# Mutating a helical minibinder against a Flavihumibacter DUF4288 protein

The target was a DUF4288 domain-containing protein from Flavihumibacter, possibly a single domain of the full protein.

Target sequence: MNWYIAMVVYEIICGNGNHCPQFDEQVRLIRATDHSDALNMANELGEQEAFSFTDQHQRLVQWKFLAVTELMPLREMTHGAEIFNHIIEIEHPDGYREKILNRSNAILQTQTDAIHSF

The starting design was a 94-residue helical minibinder: GRGLREYVEAVVSGDPEVTFEDVLDAFEAALRRVEDEDVPLSEEDLEELLSFARVALLEAEEEVDDEDEVREIRKAYRKLTYAIRERIRELRSR

Here is the predicted structure of the unmutated complex.
């Protein structure tokens, strides 16, 4: 048995179509005997976790399984190893930069402060 | 009900009383607050909640052995993160 890292991708579909397209890219750990077995396990996991629900506005929201897009063996844990990467182009970069900085700051809050009651 | 903050604190401190139902209750309580338009939440508040929700899920995955229960917890997590992102999108359109 070996460890693998899989990228499992879902499309998030809201039934009215008034949403910007959304995708959920998940990094999942897979334990399998070989690469072929790992791909089968990752695909099965992706299909098993597809689901839907009705939101507060009576819209059907679906996590539709699209594909496993990355599959790599995890052989050694080495500090600084690059597991995968992707380059994106952003139409509105100022908003994206602010979003990235907010996410970074939130990591610090999780480590140093308790979650505040809403 | 126990909120996400209380759940995360209990798990980090090694509290053995944390149950599957506690995790679901914490996610549901957070979801109700995010969906309540009268509760003032900034984008920074919502991003912080996303981070705590992620920690809560990862800790639950380590503690809950039943695969079906973990799947239910993960669904609750996704509902919450969807609602949080809906609210962030609304804030940006103002």
């Amino acid at each position: 048995m070996n460890w693998y890292i899989a990228m499992v991708v879902y499309e998030i579909i809201c039934g009215n179509g008034n949403h910007c397209p959304q995708f959920d890219e998940q990094v999942r750990l897979i334990r399998a005997t070989d690469h072929s077995d790992a791909l089968n396990m990752a695909n099965e996991l992706g299909e098993q976790e597809a689901f839907s629900f009705t939101d507060q506005h009576q819209r059907l929201v679906q996590w539709k399984f699209l594909a496993v897009t990355e599959l790599m063996p995890l052989r050694e844990m080495t500090h600084g190893a690059e597991i995968f990467n992707h380059i994106i182009e952003i139409e509105h970069p100022d908003g994206y930069r602010e979003k990235i900085l907010n996410r970074s700051n939130a990591i610090l809050q999780t480590q140093t402060d308790a979650i505040h009651s809403f | 009900g126990r909120g996400l903050r209380e759940y995360v604190e209990a798990v980090v401190s090694g509290d053995p009383e944390v149950t599957f139902e506690d995790v679901l209750d914490a996610f549901e309580a957070a979801l109700r607050r995010v969906e309540d338009e009268d509760v003032p939440l900034s984008e920074e508040d919502l991003e912080e909640l996303l981070s705590f929700a992620r920690v809560a899920l990862l800790e639950a995955e380590e503690e809950v052995d039943d695969e079906d229960e973990v799947r239910e917890i993960r669904k609750a997590y996704r509902k919450l993160t969807y609602a949080i992102r809906e609210r962030i999108r609304e804030l940006r359109s103002r």

The site centred on target strands bearing hydrophobic I12, F51, F53, V61 and W63, beside polar D24, Q26 and R28. Binder helix 4 lay across them, while helices 1 and 3 met the target's C-terminal region. All structures and binding outcomes here came from computation, and none was measured. Each variant was built on, and compared with, the incumbent, the best design up to that point.

## Helix 4 and the target's strands

The first variant was E35D/R78Y/R89A. Binder E35 had touched target Q56, and R89 target H19. R78 had formed a salt bridge with target D24, hydrogen-bonded to Q26 and lain against F51 and W63, near the like charge of R28. The variant was predicted to weaken binding. Y78 kept the hydrogen bond and aromatic contacts but not the salt bridge, D35 still reached Q56, and A89 lost H19. The binder also moved, shedding C-terminal contacts, so the cause was unclear.

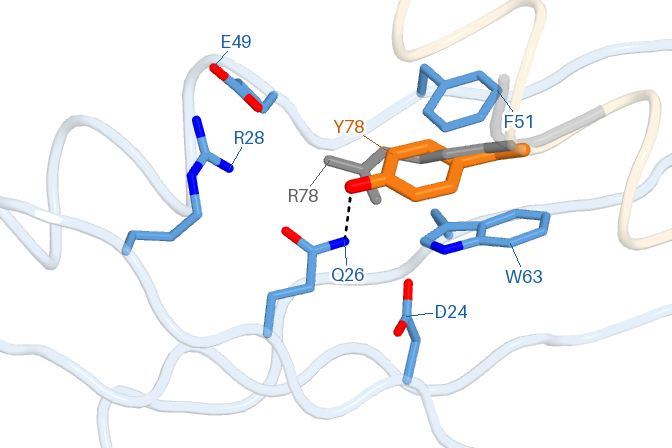
R78Y near target D24, Q26, F51 and W63, with the old side chain gray, the new one orange and target residues blue. Throughout, dashed lines are the polar contacts of just the one model drawn; a bond that most other predictions lack is treated as absent in the text.

E48V/R78H changed the same arginine along with binder E48, which had rested on target Q109. Predicted affinity stayed about level. V48 touched A106 and Q109, and H78 retained Q26, F51 and W63. The D24 salt bridge therefore seemed dispensable here, perhaps because the repulsion from R28 disappeared with it.

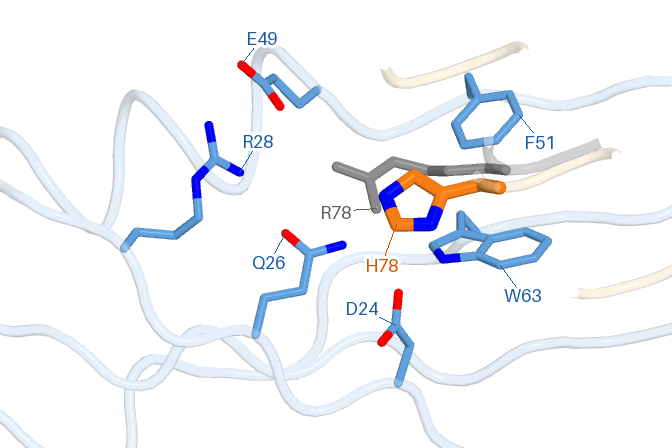
R78H beside target D24, Q26, R28, F51 and W63.

In R71Y/R74P/R89F, binder R71 had only grazed target Q48 and E49, R74 had paired with E49 while lying against R28, and R89 had met H19. This variant came out behind in the prediction. F89 still touched H19, but Y71 and P74 made no lasting contact. The missing salt bridge may have mattered, as may proline's tendency to disrupt a helix.

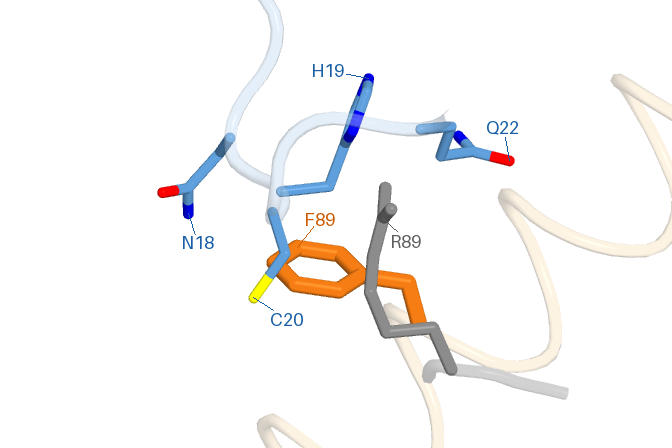
R89F near target H19, C20 and Q22.

R33V/E48T/K75Y replaced binder R33, which had no regular partner, E48 at target Q109 and K75 at target F51. It scored level with the incumbent. V33 stayed unengaged, T48 kept Q109, and Y75 touched E49 as well as F51. The ring brought no evident benefit, although binder E86 also lost its hydrogen bond to target H19.

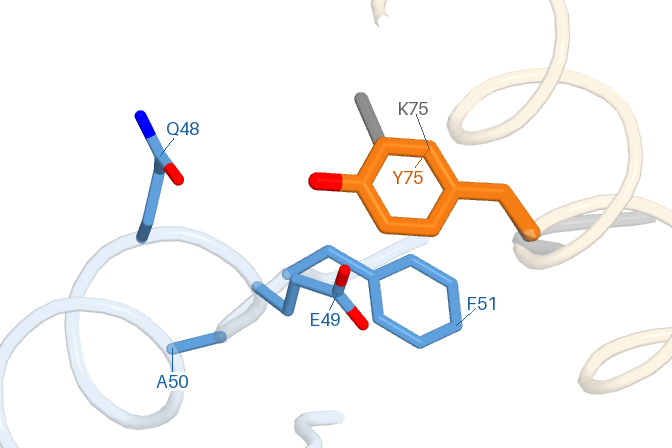
K75Y next to target E49 and F51.

R33L/L49I/R74E combined changes at two noncontacting binder positions with a charge reversal of the arginine between target R28 and E49. Predicted affinity decreased. L33 and I49 stayed clear of the target. E74 bridged to R28 but sat near negative E49, which now paired with binder R71. With both charges nearby, the reversal apparently exchanged one repulsion for another and gave up close packing.

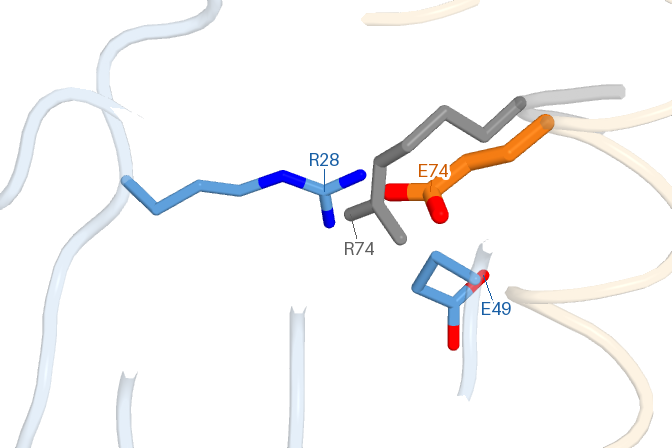
R74E with target R28 and E49.

R74Y/R78N/E86D altered the binder's partners for target E49 and D24, together with E86, which had hydrogen-bonded to target H19 and formed a salt bridge with R59. The variant scored far below the incumbent. No reliable placement of the binder emerged, so its contacts could not be read. Disturbing these charged anchors together may have left helix 4 poorly located.

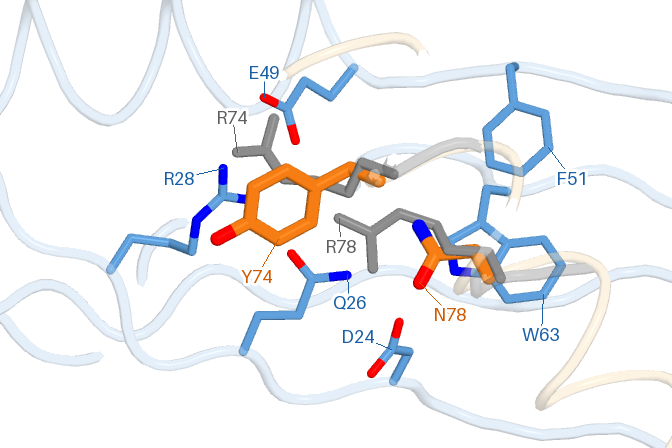
R78N and R74Y with target D24, Q26, R28, E49, F51 and W63.

Next came F52M/R78D/R92F. Binder F52 had leaned on target T110, R78 had bridged to D24, and R92 had brushed K99. The combination was expected to reduce affinity sharply. M52 kept T110, and F92 found no partner. D78 still touched F51 and W63, but lost Q26 and brought a negative charge near D24, a plausible contributor to the drop.

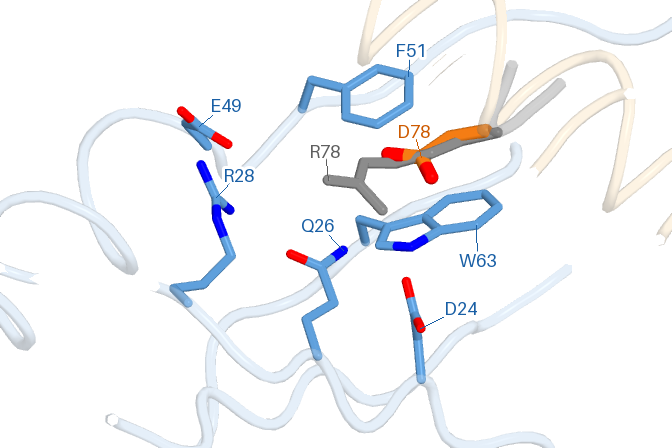
R78D near target D24, Q26, F51 and W63.

L49I/R78E put a longer acid in place of the same arginine and again changed noncontacting binder L49. It was predicted to weaken binding. I49 remained away from the target, and binder E86 lost its hydrogen bond to H19. E78 held Q26, F51 and W63, which suggested that those contacts could not offset a like charge beside D24.

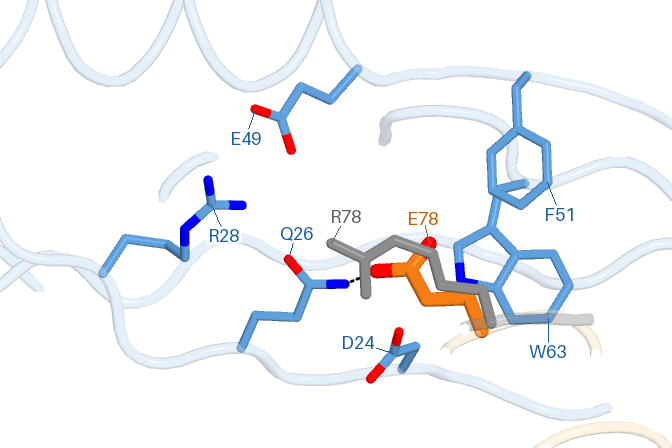
R78E among target D24, Q26, R28, F51 and W63.

E35D/K75L changed the binder residues touching target Q56 and F51, respectively. The prediction was essentially unchanged. Both contacts survived, so position 75 seemed to need no charge. The C-terminal contacts shed by the first variant vanished here too, making them an unlikely explanation for that earlier result.

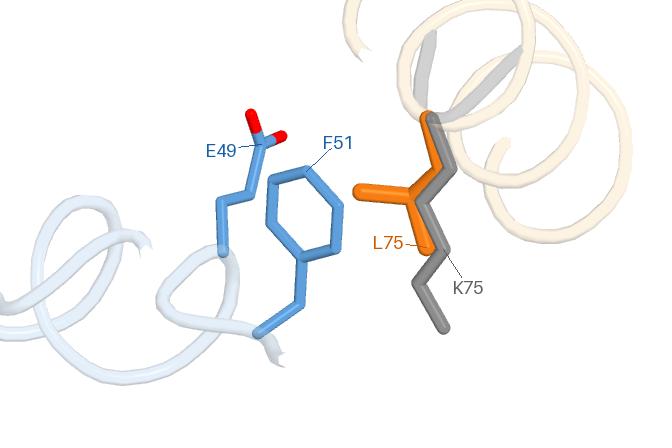
K75L beside target E49 and F51.

In G3T/L49I/Y82F, binder G3 and L49 had been free of the target, while Y82 had sat among target I12, F53, V61 and W63. Predicted affinity increased, and this variant became the incumbent. T3 and I49 made no consistent contact, but F82 kept the tyrosine's neighbours and added C14 and H19. Removing a hydroxyl probably let the ring settle into this largely hydrophobic patch, though Y82F was never tried alone.

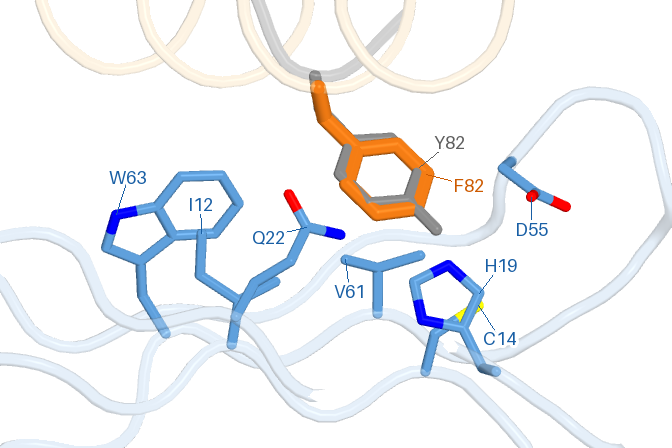
Y82F among target I12, C14, H19, V61 and W63.

## Helix 3 and the flanks of helix 4

E48Q/K75Q/R78K was built on that design, in which binder E48 skimmed target A106 and Q109, K75 touched F51, and R78 held D24, Q26, F51 and W63. It came out even in the prediction. Q48 rested on Q109 and Q75 on F51. K78 kept only the aromatic contacts, again suggesting that arginine's polar bonds were replaceable.

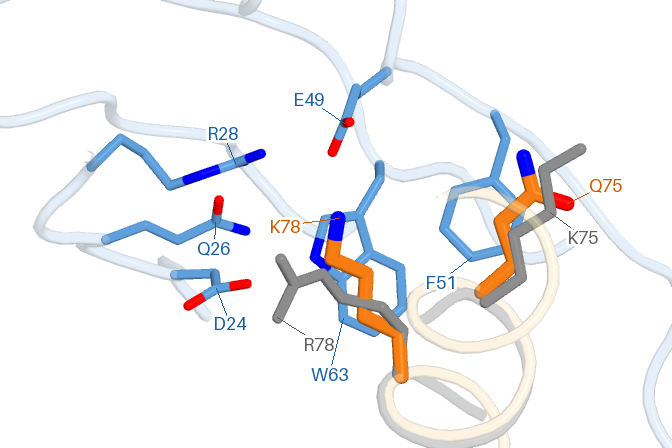
R78K and K75Q near target D24, Q26, F51 and W63.

F52Y/R89E changed binder F52, at target T110, and R89, by then only loosely near H19, C20 and Q22. Little change in affinity was predicted. Y52 stayed on T110, E89 had no partner, and binder R71 gained a hydrogen bond to target Q48. Both mutated positions appeared tolerant in this arrangement.

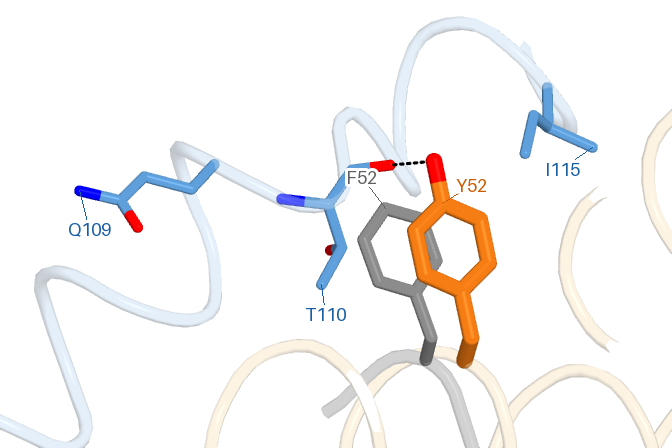
F52Y near target Q109, T110 and I115.

R54W/K75Q replaced binder R54, which had not engaged the target, and the lysine on target F51. The pair scored above the incumbent and was carried forward. W54 made no regular contact, and Q75 kept F51. The binder shifted, bringing its V8 onto the target's terminal F118 and its K79 onto F51. That repositioning may have helped, but the mutated residues' own contacts did not explain the gain.

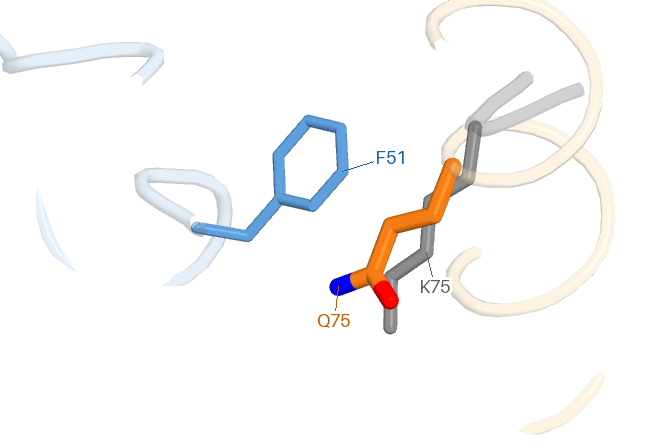
K75Q beside target F51.

## The target's C-terminal region

In E9Y/R71H/R85E, binder E9 had no partner by then, R71 lay at the fringe of target Q48 and E49, and R85 hydrogen-bonded to target Q22. The variant was expected to reduce affinity. Y9 hydrogen-bonded to the Q109 backbone, H71 touched E49, and E85 formed a salt bridge with K99. However, the binder moved and V8 left F118. The new contacts may have favored a poorer overall fit.

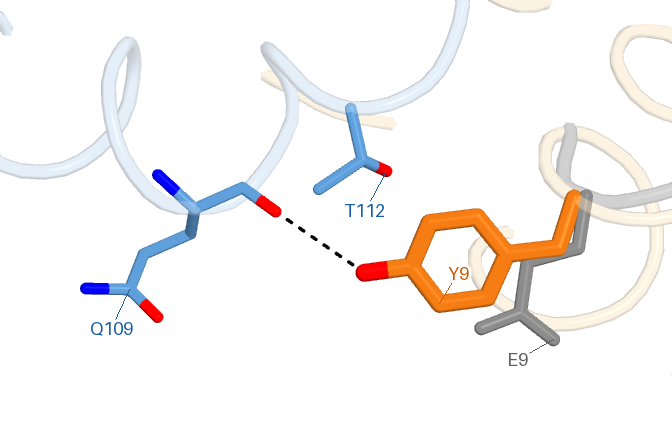
E9Y near target Q109 and T112, with the old binder laid onto the new pose.

E48Q/S51N/T81A changed binder E48 and T81, neither in contact at that stage, and S51, which just reached target T110. It was predicted to strengthen binding and became the incumbent. Q48 hydrogen-bonded to the backbone of T110 and T112 and nestled against Q111 and T112, while N51 and A81 had no partners.

The binder shifted again, losing the V8 contact with F118 and the R85 bond to Q22. Instead, binder T3 met F118, L4 paired with its backbone, and R5 touched H116. Unlike glutamate, glutamine can donate hydrogen bonds, which may have helped secure this tail. E48Q had appeared earlier without a gain, so any benefit probably depended on its surroundings.

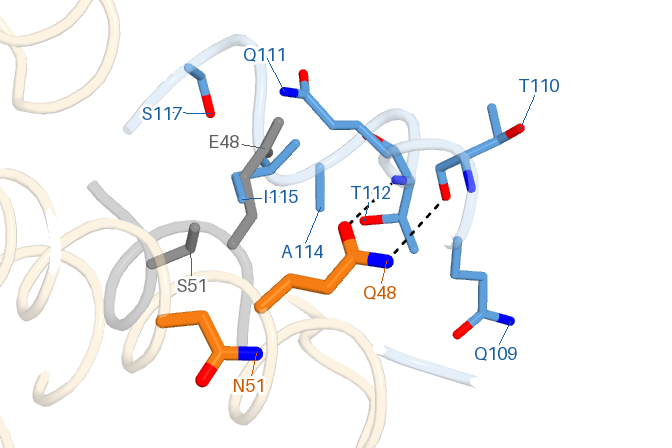
E48Q and S51N near target Q109, T110, Q111 and T112.

A30T/Q48I/K79R changed binder A30, against target F118; Q48, bonded to the tail's backbone; and K79, across F51 and F53. The variant came out behind in the prediction. T30 lost F118, and R79 kept only F53. I48 touched A106, Q109, I115 and F118 but could not form glutamine's hydrogen bonds. Binder L4 and V34 also lost their hold on F118, and R33 its bond to S117, suggesting that hydrophobic contact at 48 did not make up for a disturbed tail.

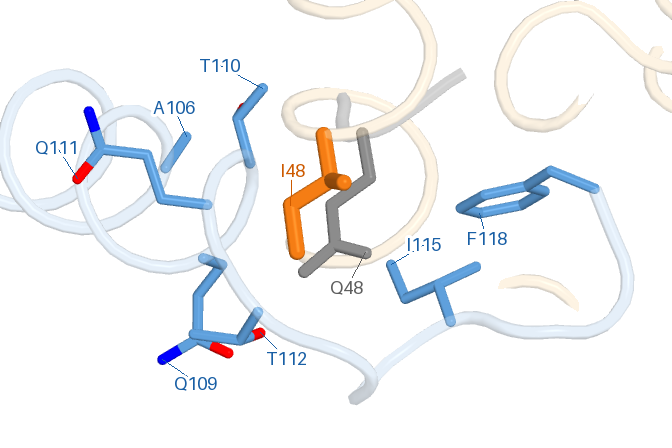
Q48I among target A106, Q109, T110, T112, I115 and F118.

## What the target wants from a binder

The best design carried G3T/E48Q/L49I/S51N/R54W/K75Q/T81A/Y82F. It scored far above the start, with a confidently predicted interface.

Final sequence: GRTLREYVEAVVSGDPEVTFEDVLDAFEAALRRVEDEDVPLSEEDLEQILNFAWVALLEAEEEVDDEDEVREIRQAYRKLAFAIRERIRELRSR

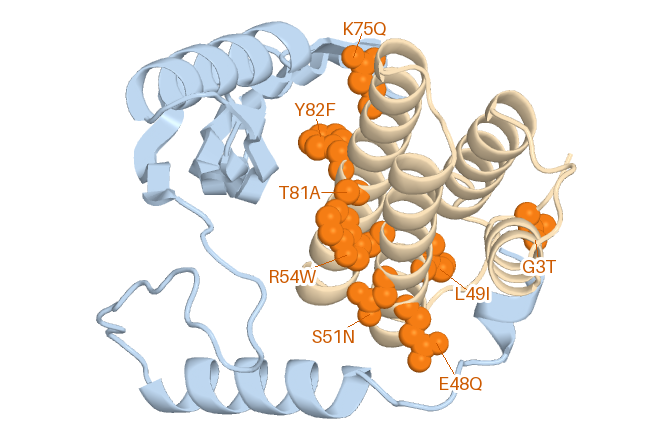
The final complex, with the target pale blue, the binder pale orange and side chains differing from the start shown as orange spheres.

Although no mutation was tested alone, the predictions favored a binder that held both the strands and the tail. On the strands, they favored phenylalanine at binder 82 in the hydrophobic patch, R74 by target E49, and E86 by H19 and R59. Position 78 suited arginine, lysine or histidine lying against F51 and W63. Binder K79 covered F51 and F53, while position 75 accepted varied side chains.

At the tail, the favored arrangement used binder Q48 to hydrogen-bond to the target backbone, with E44 and D45 bonding to Q109 and T112, and F52 against I115. Target F118 paired with the backbone of binder L4 and R5 and was surrounded by T3, A30, R33, V34, L41 and I49. The predictions argued against an acid at 78, replacing R74, altering several charged anchors at once, and trading the tail's hydrogen bonds for hydrophobic bulk.